The starting design is a 70-residue minibinder that rests mainly through its fourth helix on protein-L-isoaspartate O-methyltransferase from Devosia. All structures and outcomes here are computed predictions, not laboratory measurements.

Target sequence: MTDFRQARLSMIDTQLRPAGVTTANVLRAITAVPRERFVLEGREPVSYVDDLQPLEGGRFILSPVHAARMIQLAEISSLDRVLDVGTASGYSSAVLSHMARHVVALEEDASLAATARQHVVELGLDNVEIRDGWLDAVKGESFNVILVQGALDCRPDELIALLEPNGRLVVPVLRSGVANVQVFRQDSGGVMFASEFDATMPRLRTSVPAQEFVF

Starting design: MRKLSSEEEIEEFFEQPLVFYDIDKEELKELARAMGMEEEAEKVEGMTPNEMIRELNRLEEEFKRRKRRR

Predicted complex (target, then binder):
Amino acid sequence: MTDFRQARLSMIDTQLRPAGVTTANVLRAITAVPRERFVLEGREPVSYVDDLQPLEGGRFILSPVHAARMIQLAEISSLDRVLDVGTASGYSSAVLSHMARHVVALEEDASLAATARQHVVELGLDNVEIRDGWLDAVKGESFNVILVQGALDCRPDELIALLEPNGRLVVPVLRSGVANVQVFRQDSGGVMFASEFDATMPRLRTSVPAQEFVF
Amino acid sequence: MRKLSSEEEIEEFFEQPLVFYDIDKEELKELARAMGMEEEAEKVEGMTPNEMIRELNRLEEEFKRRKRRR
């Protein structure tokens, strides 16, 4: 029988801290969330290995190190309203729920969104709202923090537009086949960004050119 | 349940290893009281474990804010 809490604490000490994940609110949130409940059935024993976890439909949960580093970069406070894009089975939203005032999670896959809602109920995550779809589901809203749970093919202009003043967007952007995690920050002088680290991770969405009809 | 009566003891509370952060209502109430936040301490009794984690983070943010003002 695997002691998942012990594995979680070991993962924090042997993977997260050495990778520079040291912020107390991040580590408390990760300690509180049973990652093993979010993975595919049968993969619970390997929930805390230093790798992503596959889900159905080519979807995934980021590795513990990549997820935690991105969350730390977001500099989340207890007053923040957070948008979690591509939450999949809801693991990232569960971690964020322990740090932020409110979490709105987007998931395009209806089956994954239903799974995420089930996890929200089971874990009592009363500040998390799962919404089916993409950015149209949050049209007209804005957020202090936006996180994207996988790589995007292009500059995230639509996401940047959803930021509140002093808001932060943490997003992996594909550059020459490698995901580069970038932080965009909205302030009174405009939008600035920093390239933070490179990582191997899958695309969250496949960019597909508009299909042309051939007659 | 331990009593927290100084800024140094409060700081040490926040610096504890994660293995000791099983959320205890009495400890969280004492922390809030030690910070002079009696109204917040009274709210702890009705909190879920998840709410308590967020409250601990909020108290730490406030503690750090007060230190920066000094």
């Amino acid at each position: 029988m695997t002691d998942f809490r012990q594995a979680r604490l070991s993962m924090i000490d042997t993977q997260l801290r050495p990778a520079g994940v040291t912020t107390a609110n991040v580590l408390r949130a990760i300690t509180a969330v049973p990652r093993e409940r979010f993975v595919l059935e049968g993969r619970e024993p390997v929930s805390y290995v230093d790798d992503l976890q596959p889900l159905e439909g080519g979807r995934f949960i980021l590795s513990p190190v990549h997820a935690a580093r991105m969350i730390q970069l977001a500099e989340i406070s207890s007053l923040d309203r957070v948008l979690d894009v591509g939450t999949a089975s809801g693991y990232s939203s569960a971690v964020l729920s322990h740090m932020a005032r409110h979490v709105v999670a987007l998931e395009e896959d209806a089956s994954l969104a239903a799974t995420a809602r089930q996890h929200v109920v089971e874990l009592g995550l009363d500040n998390v709202e799962i919404r089916d779809g993409w950015l149209d589901a949050v049209k007209g809203e804005s957020f202090n923090v936006i996180l994207v749970q996988g790589a995007l093919d292009c500059r995230p202009d639509e996401l940047i537009a959803l930021l509140e003043p002093n808001g932060r967007l943490v997003v992996p952007v594909l550059r020459s086949g490698v995901a580069n995690v970038q932080v965009f920050r909205q302030d009174s002088g405009g939008v600035m960004f920093a390239s933070e680290f490179d990582a191997t991770m899958p695309r969250l969405r496949t960019s597909v050119p508009a299909q042309e009809f051939v007659f | 349940m331990r009593k927290l009566s100084s800024e140094e003891e409060i700081e040490e509370f926040f610096e504890q290893p994660l293995v000791f952060y099983d959320i205890d209502k009495e400890e969280l109430k004492e922390l809030a009281r030690a910070m002079g936040m009696e109204e917040e301490a009274e709210k702890v009794e009705g909190m879920t474990p998840n709410e308590m984690i967020r409250e601990l983070n909020r108290l730490e943010e406030e503690f750090k804010r007060r230190k920066r003002r000094r």

Along binder helix 4, N50, I53 and R54 gather around target H98, while L56, N57 and E60 meet target R28, as does L18 from helix 1. Binder R58 and E61 reach the target loop at S78, and binder E51 lies near the like-charged target D126. Edits always refer to the binder, and each mutant is compared with the parent sequence, the best design up to that point.

L18Y+R54H+N57W replaces a leucine lying against target R28, an arginine contacting target S97, H98 and D126, and an asparagine hydrogen-bonded to target R28 and the H98 backbone. By the model, this mutant is far less likely to bind. No reliable pose emerges, possibly because the new rings cannot reproduce the polar contacts of helix 4.

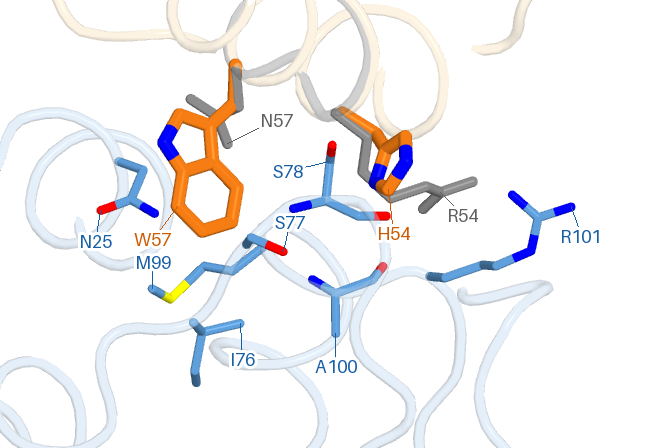
N57W and R54H are overlaid on the earlier pose near target N25, S78 and M99, with old side chains gray, new ones orange and target residues blue. These views use one predicted model apiece and draw its polar contacts as dashes; the text counts only contacts that most of the models share.

I53V+N57I+E61N alters the packing on target H98, the asparagine linking target R28 and H98, and the glutamate hydrogen-bonded to target S78. The modelled interaction gets much weaker. The binder has no dependable placement, and isoleucine's inability to form side-chain hydrogen bonds may contribute.

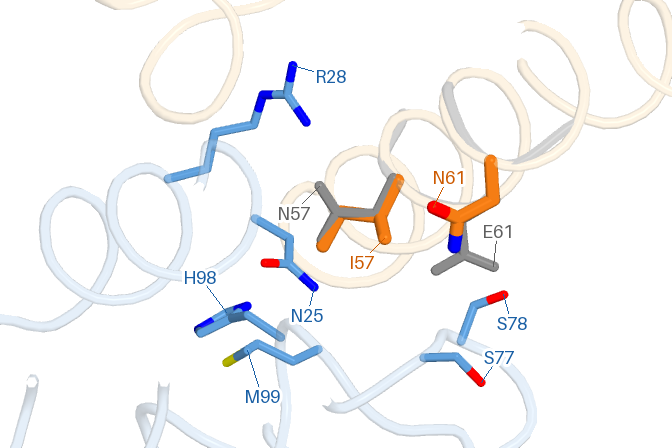
N57I and E61N are laid onto the earlier pose beside target N25, R28, S78 and H98.

In I53K+R54K+E60H, two residues that touch target H98 change along with the salt-bridge partner of target R28. Predicted binding becomes far less likely. The model settles on no clear pose; adding positive charge and removing an acid near a target arginine could be unfavorable.

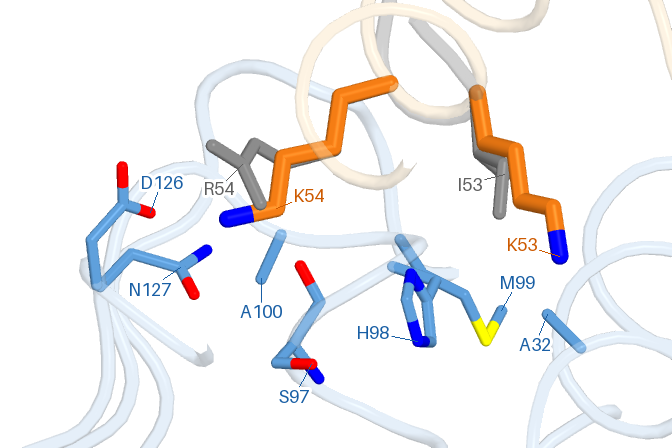
R54K and I53K appear on the earlier pose with target S97, H98 and D126.

F14V+R58P+E60G edits a phenylalanine grazing target R28, an arginine resting on target S78 and the glutamate paired with target R28. The result is a much weaker modelled interaction. Its geometry is uncertain, but proline and glycine both tend to destabilize helices and may disrupt helix 4.

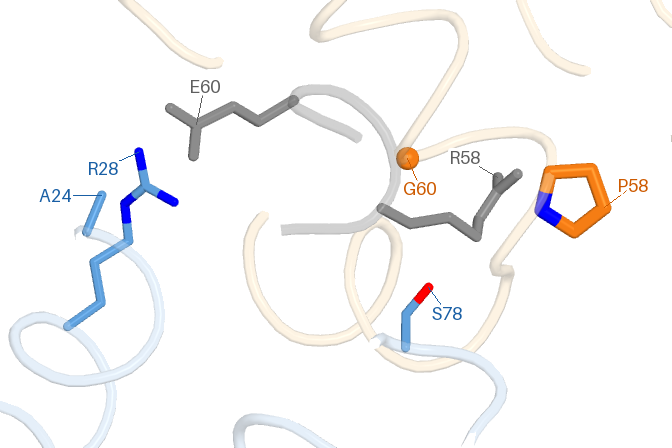
E60G and R58P are superimposed on the earlier pose near target A24, R28 and S78.

F20A trims an aromatic residue in the loop after binder helix 1 that has no consistent target contact. This mutant is more likely to bind, by the model, and becomes the parent sequence. Alanine makes no steady contact either, and binder R58 loses its packing on target S78, so the contacts do not explain the gain.

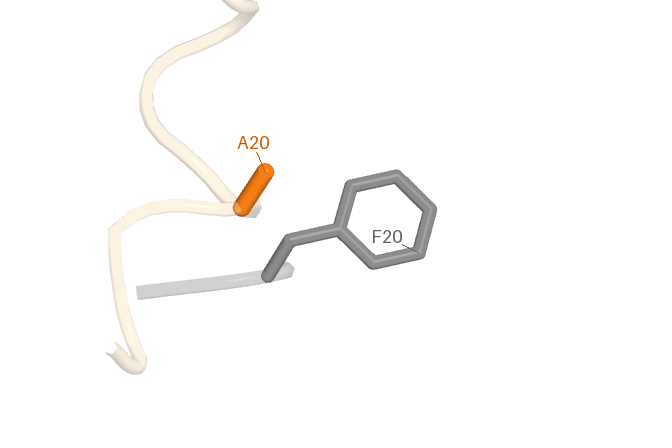
F20A is shown with no target residue close enough to draw.

L18E+R58F changes a leucine now lying against target L27 and an arginine that only brushes target S78. The modelled interaction gets stronger, and both edits are kept. Binder E18 has no regular partner, F58 remains marginal, and a salt bridge between binder D22 and target R5 disappears, leaving the improvement unexplained.

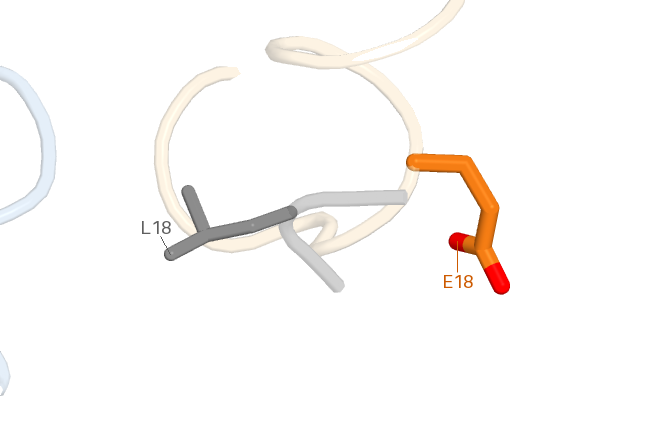
L18E is shown with the old binder laid onto the new pose and no target residue within drawing range.

N50L+F58H+E60Y replaces an asparagine hydrogen-bonded to target S97 and touching H98, a light contact with target S78, and the salt bridge to target R28. The model finds binding far less likely. It offers no trustworthy pose, perhaps because polar anchors at two separate points on helix 4 go at once.

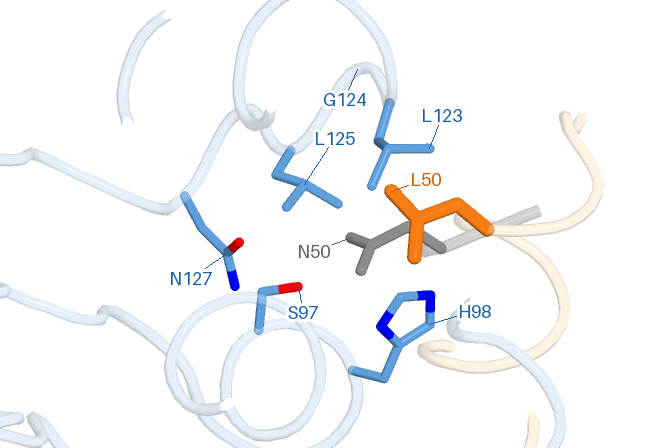
N50L is shown among target S97, H98, L125 and N127.

Y21E+I53F+E55A edits a loop tyrosine on target T31, the isoleucine on target H98 and a glutamate without a steady partner. The predicted interaction weakens sharply. Yet binder E21 and D22 both form salt bridges with target R5, and F53 touches target R28, A32 and H98. These added contacts do not account for the decline, though losing the loop's aromatic ring or crowding position 53 might.

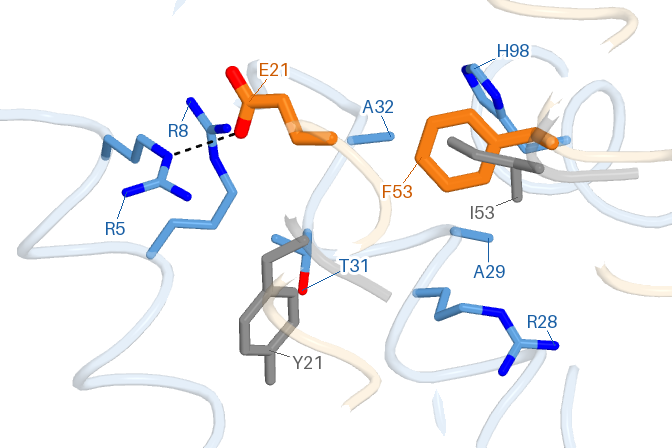
Y21E and I53F are drawn with target R5, R28, T31, A32 and H98.

A20K+E61S changes an alanine now resting on target R28 and the glutamate hydrogen-bonded to target S77 and S78. By the model, the mutant is less likely to bind. Binder K20 only skims target R28 and S61 loses steady contact, although Y21 gains contacts with target R17, L27 and R28. Serine is probably too short to reach the target's serine pair.

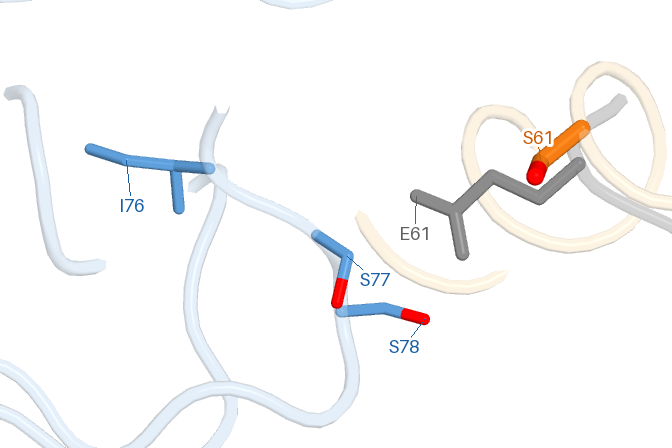
E61S is shown beside target I76, S77 and S78.

F14L+Y21E+N50H alters residues that respectively graze target R28, lie on target T31 and engage target S97 and H98. A weaker modelled interaction follows. Binder E21 pairs with target R5, and H50 adds contacts with target L125 and N127. However, binder R54 trades its hydrogen bond to target S97 for a salt bridge with D126, and binder E51 approaches that same acid, a repulsion that may offset the gains.

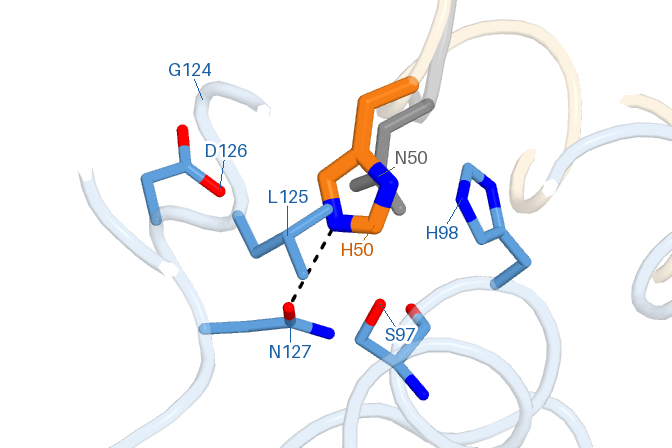
N50H appears with target S97, H98, L125, D126 and N127.

P17S replaces a proline in binder helix 1 that has no lasting contact with the target. Binding becomes more likely in the model, and the edit joins the parent sequence. Binder S17 hydrogen-bonds to target R28, as do the backbones of binder F14 and E18, while Y21 gains packing on target R5. Serine supplies a hydroxyl, and removing proline plausibly lets the neighboring backbone settle around the target arginine.

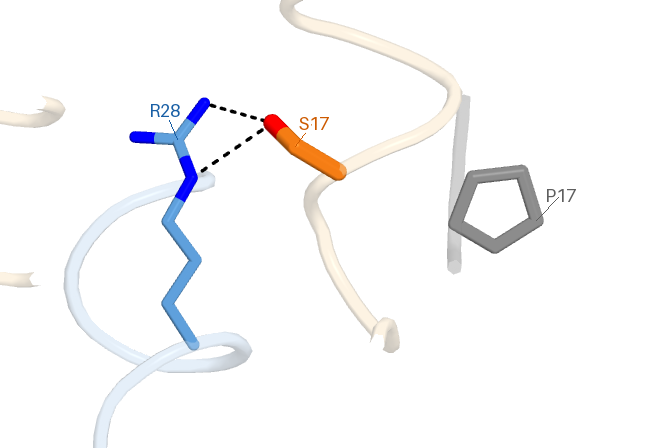
P17S is shown next to target R28, with the old binder laid onto the new pose.

N50H+I53F enlarges two residues that touch target H98, the asparagine also hydrogen-bonding to target S97 and H98. The modelled interaction gets weaker. Binder H50 keeps the bond to the target S97 backbone but loses those to the side chains, F53 reaches target A32, and binder E51 again nears target D126. Larger rings may fit this patch less well.

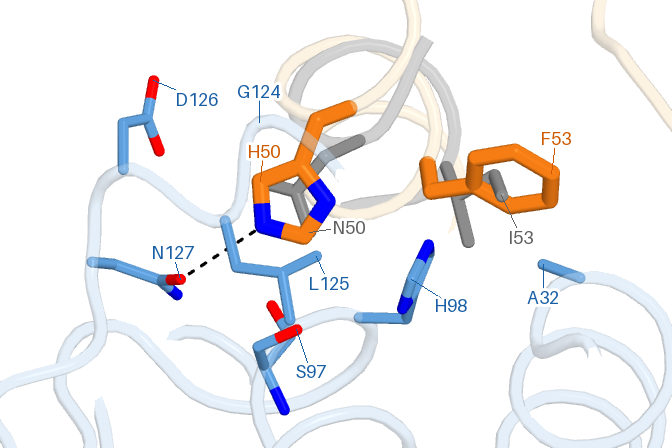
N50H and I53F are drawn near target A32, S97, H98 and D126.

E18D+V19I+N50L edits a glutamate now salt-bridged to target R17, a valine on target L9 and I12, and the asparagine bonded to target S97 and H98. This mutant is much less likely to bind, by the model. Binder D18 preserves the glutamate's contacts, but I19 makes only glancing ones, L50 packs without hydrogen bonds, and F14 loses its backbone bond to target R28. Lost polar bonding at position 50 is a plausible cause, though it is not tested alone.

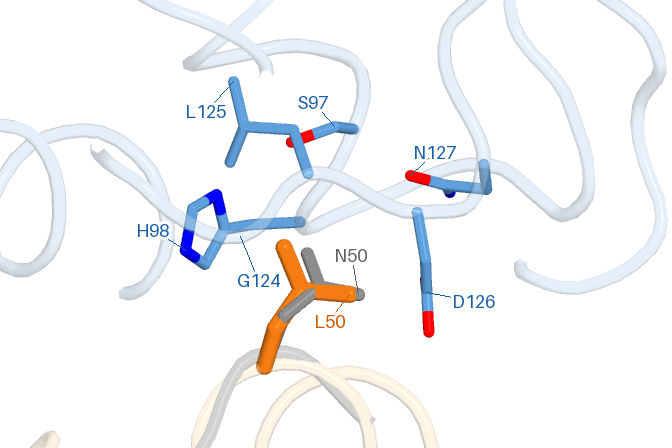
N50L is shown against target S97, H98, L125 and D126.

V19T puts a hydroxyl on the loop residue that contacts target L9 and I12. The modelled interaction is essentially unchanged, and the parent sequence keeps valine. Threonine retains both contacts, probably because it has a similar branched shape. Binder N50 meanwhile shifts its hydrogen bonding from target S97 to the backbones of target L123 and G124.

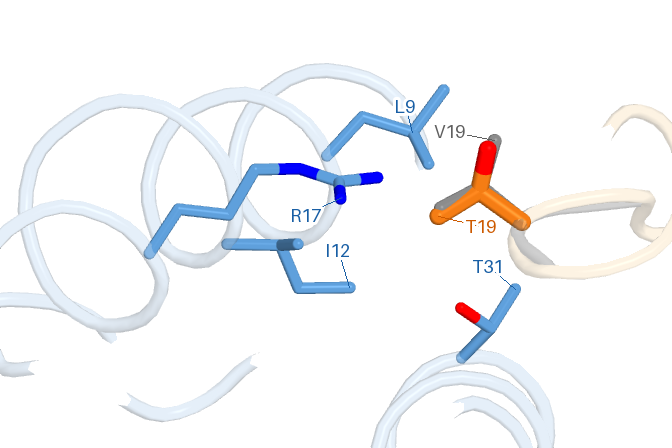
V19T appears with target L9, I12, R17 and T31.

A20L+Y21F+E60Q changes an alanine brushing target T31, a tyrosine that lies on target R5, L9 and T31 and bonds to the R5 backbone, and the glutamate paired with target R28. The predicted interaction strengthens, and all three edits are carried forward. Binder L20 stays peripheral, F21 keeps the ring packing, Q60 hydrogen-bonds to target R28, and binder E18 gains contact with target L27. The hydroxyl and the negative charge thus seem dispensable here, but no single edit can be credited.

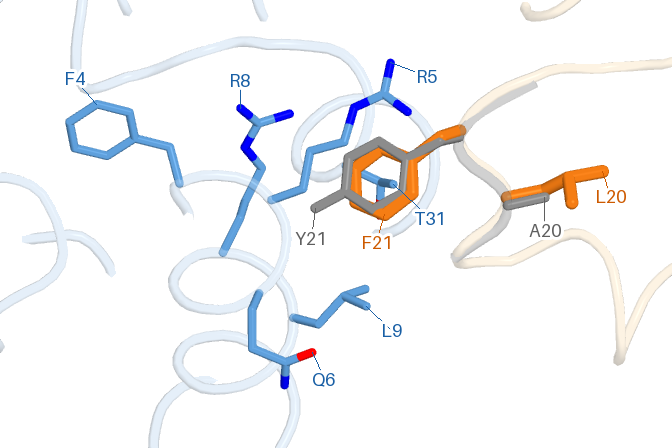
Y21F and A20L are shown with target R5, R8, L9 and T31.

V19S+F21W replaces the valine on target I12 and the phenylalanine on target R5, L9 and T31. The model makes this mutant less likely to bind. Binder S19 exchanges its packing for a hydrogen bond to target R17, and W21 additionally reaches target R8, but binder E18 and D22 lose their contacts with target L27 and R5, respectively. The changes in side-chain size may unsettle the loop.

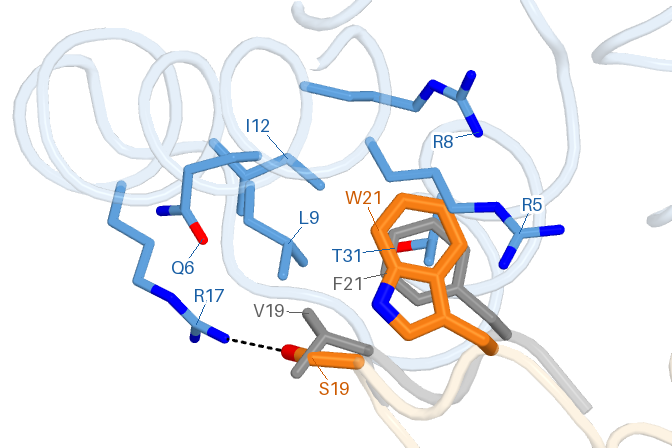
F21W and V19S are drawn among target R5, R8, L9, I12 and R17.

The best design overall carries P17S+L18E+F20L+Y21F+R58F+E60Q and is, by the model, far more likely to bind than the starting design.

Final design: MRKLSSEEEIEEFFEQSEVLFDIDKEELKELARAMGMEEEAEKVEGMTPNEMIRELNFLQEEFKRRKRRR

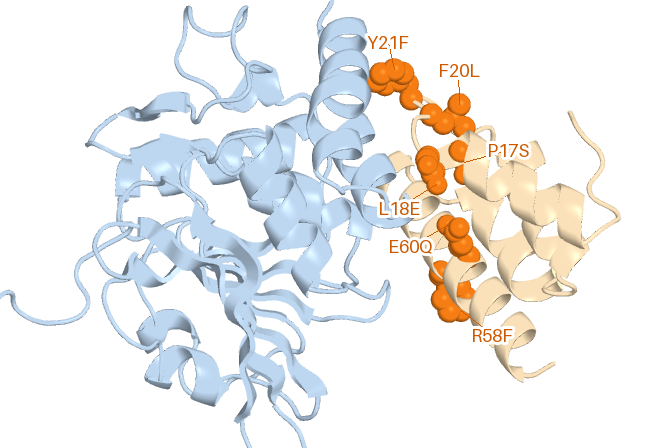
The whole final complex shows the target in pale blue and the binder in pale orange, with side chains that differ from the start as orange spheres.

The predictions favor a binder that holds target R28 from both helix 1 and helix 4. On helix 4, they favor asparagine at 50 for hydrogen bonds to target S97 and H98, isoleucine at 53 and arginine at 54 against target H98, and asparagine at 57 linking target R28 to the H98 backbone. Leucine at 56 and a long hydrogen-bond acceptor at 60, glutamine or glutamate, also meet target R28, while glutamate at 61 reaches target S77 and S78. Support for these choices comes from modelled contacts and combined edits rather than single ones.

In helix 1 and the following loop, the clearest predicted preference is serine over proline at binder position 17, which accompanies new backbone bonds to target R28. The favored arrangement also has an acid at 18 for target R17, a small branched residue at 19 for target I12, a phenyl ring at 21 across target R5, L9 and T31, and aspartate at 22 for target R5. The predictions disfavor phenylalanine at 20 and, within combined mutants, leucine or histidine at 50, a ring at 53, glutamate at 21, replacement of N57, shorter residues at 61 and helix breakers in helix 4. Extra contacts alone do not reliably improve predicted binding, particularly when established hydrogen bonds are given up for them.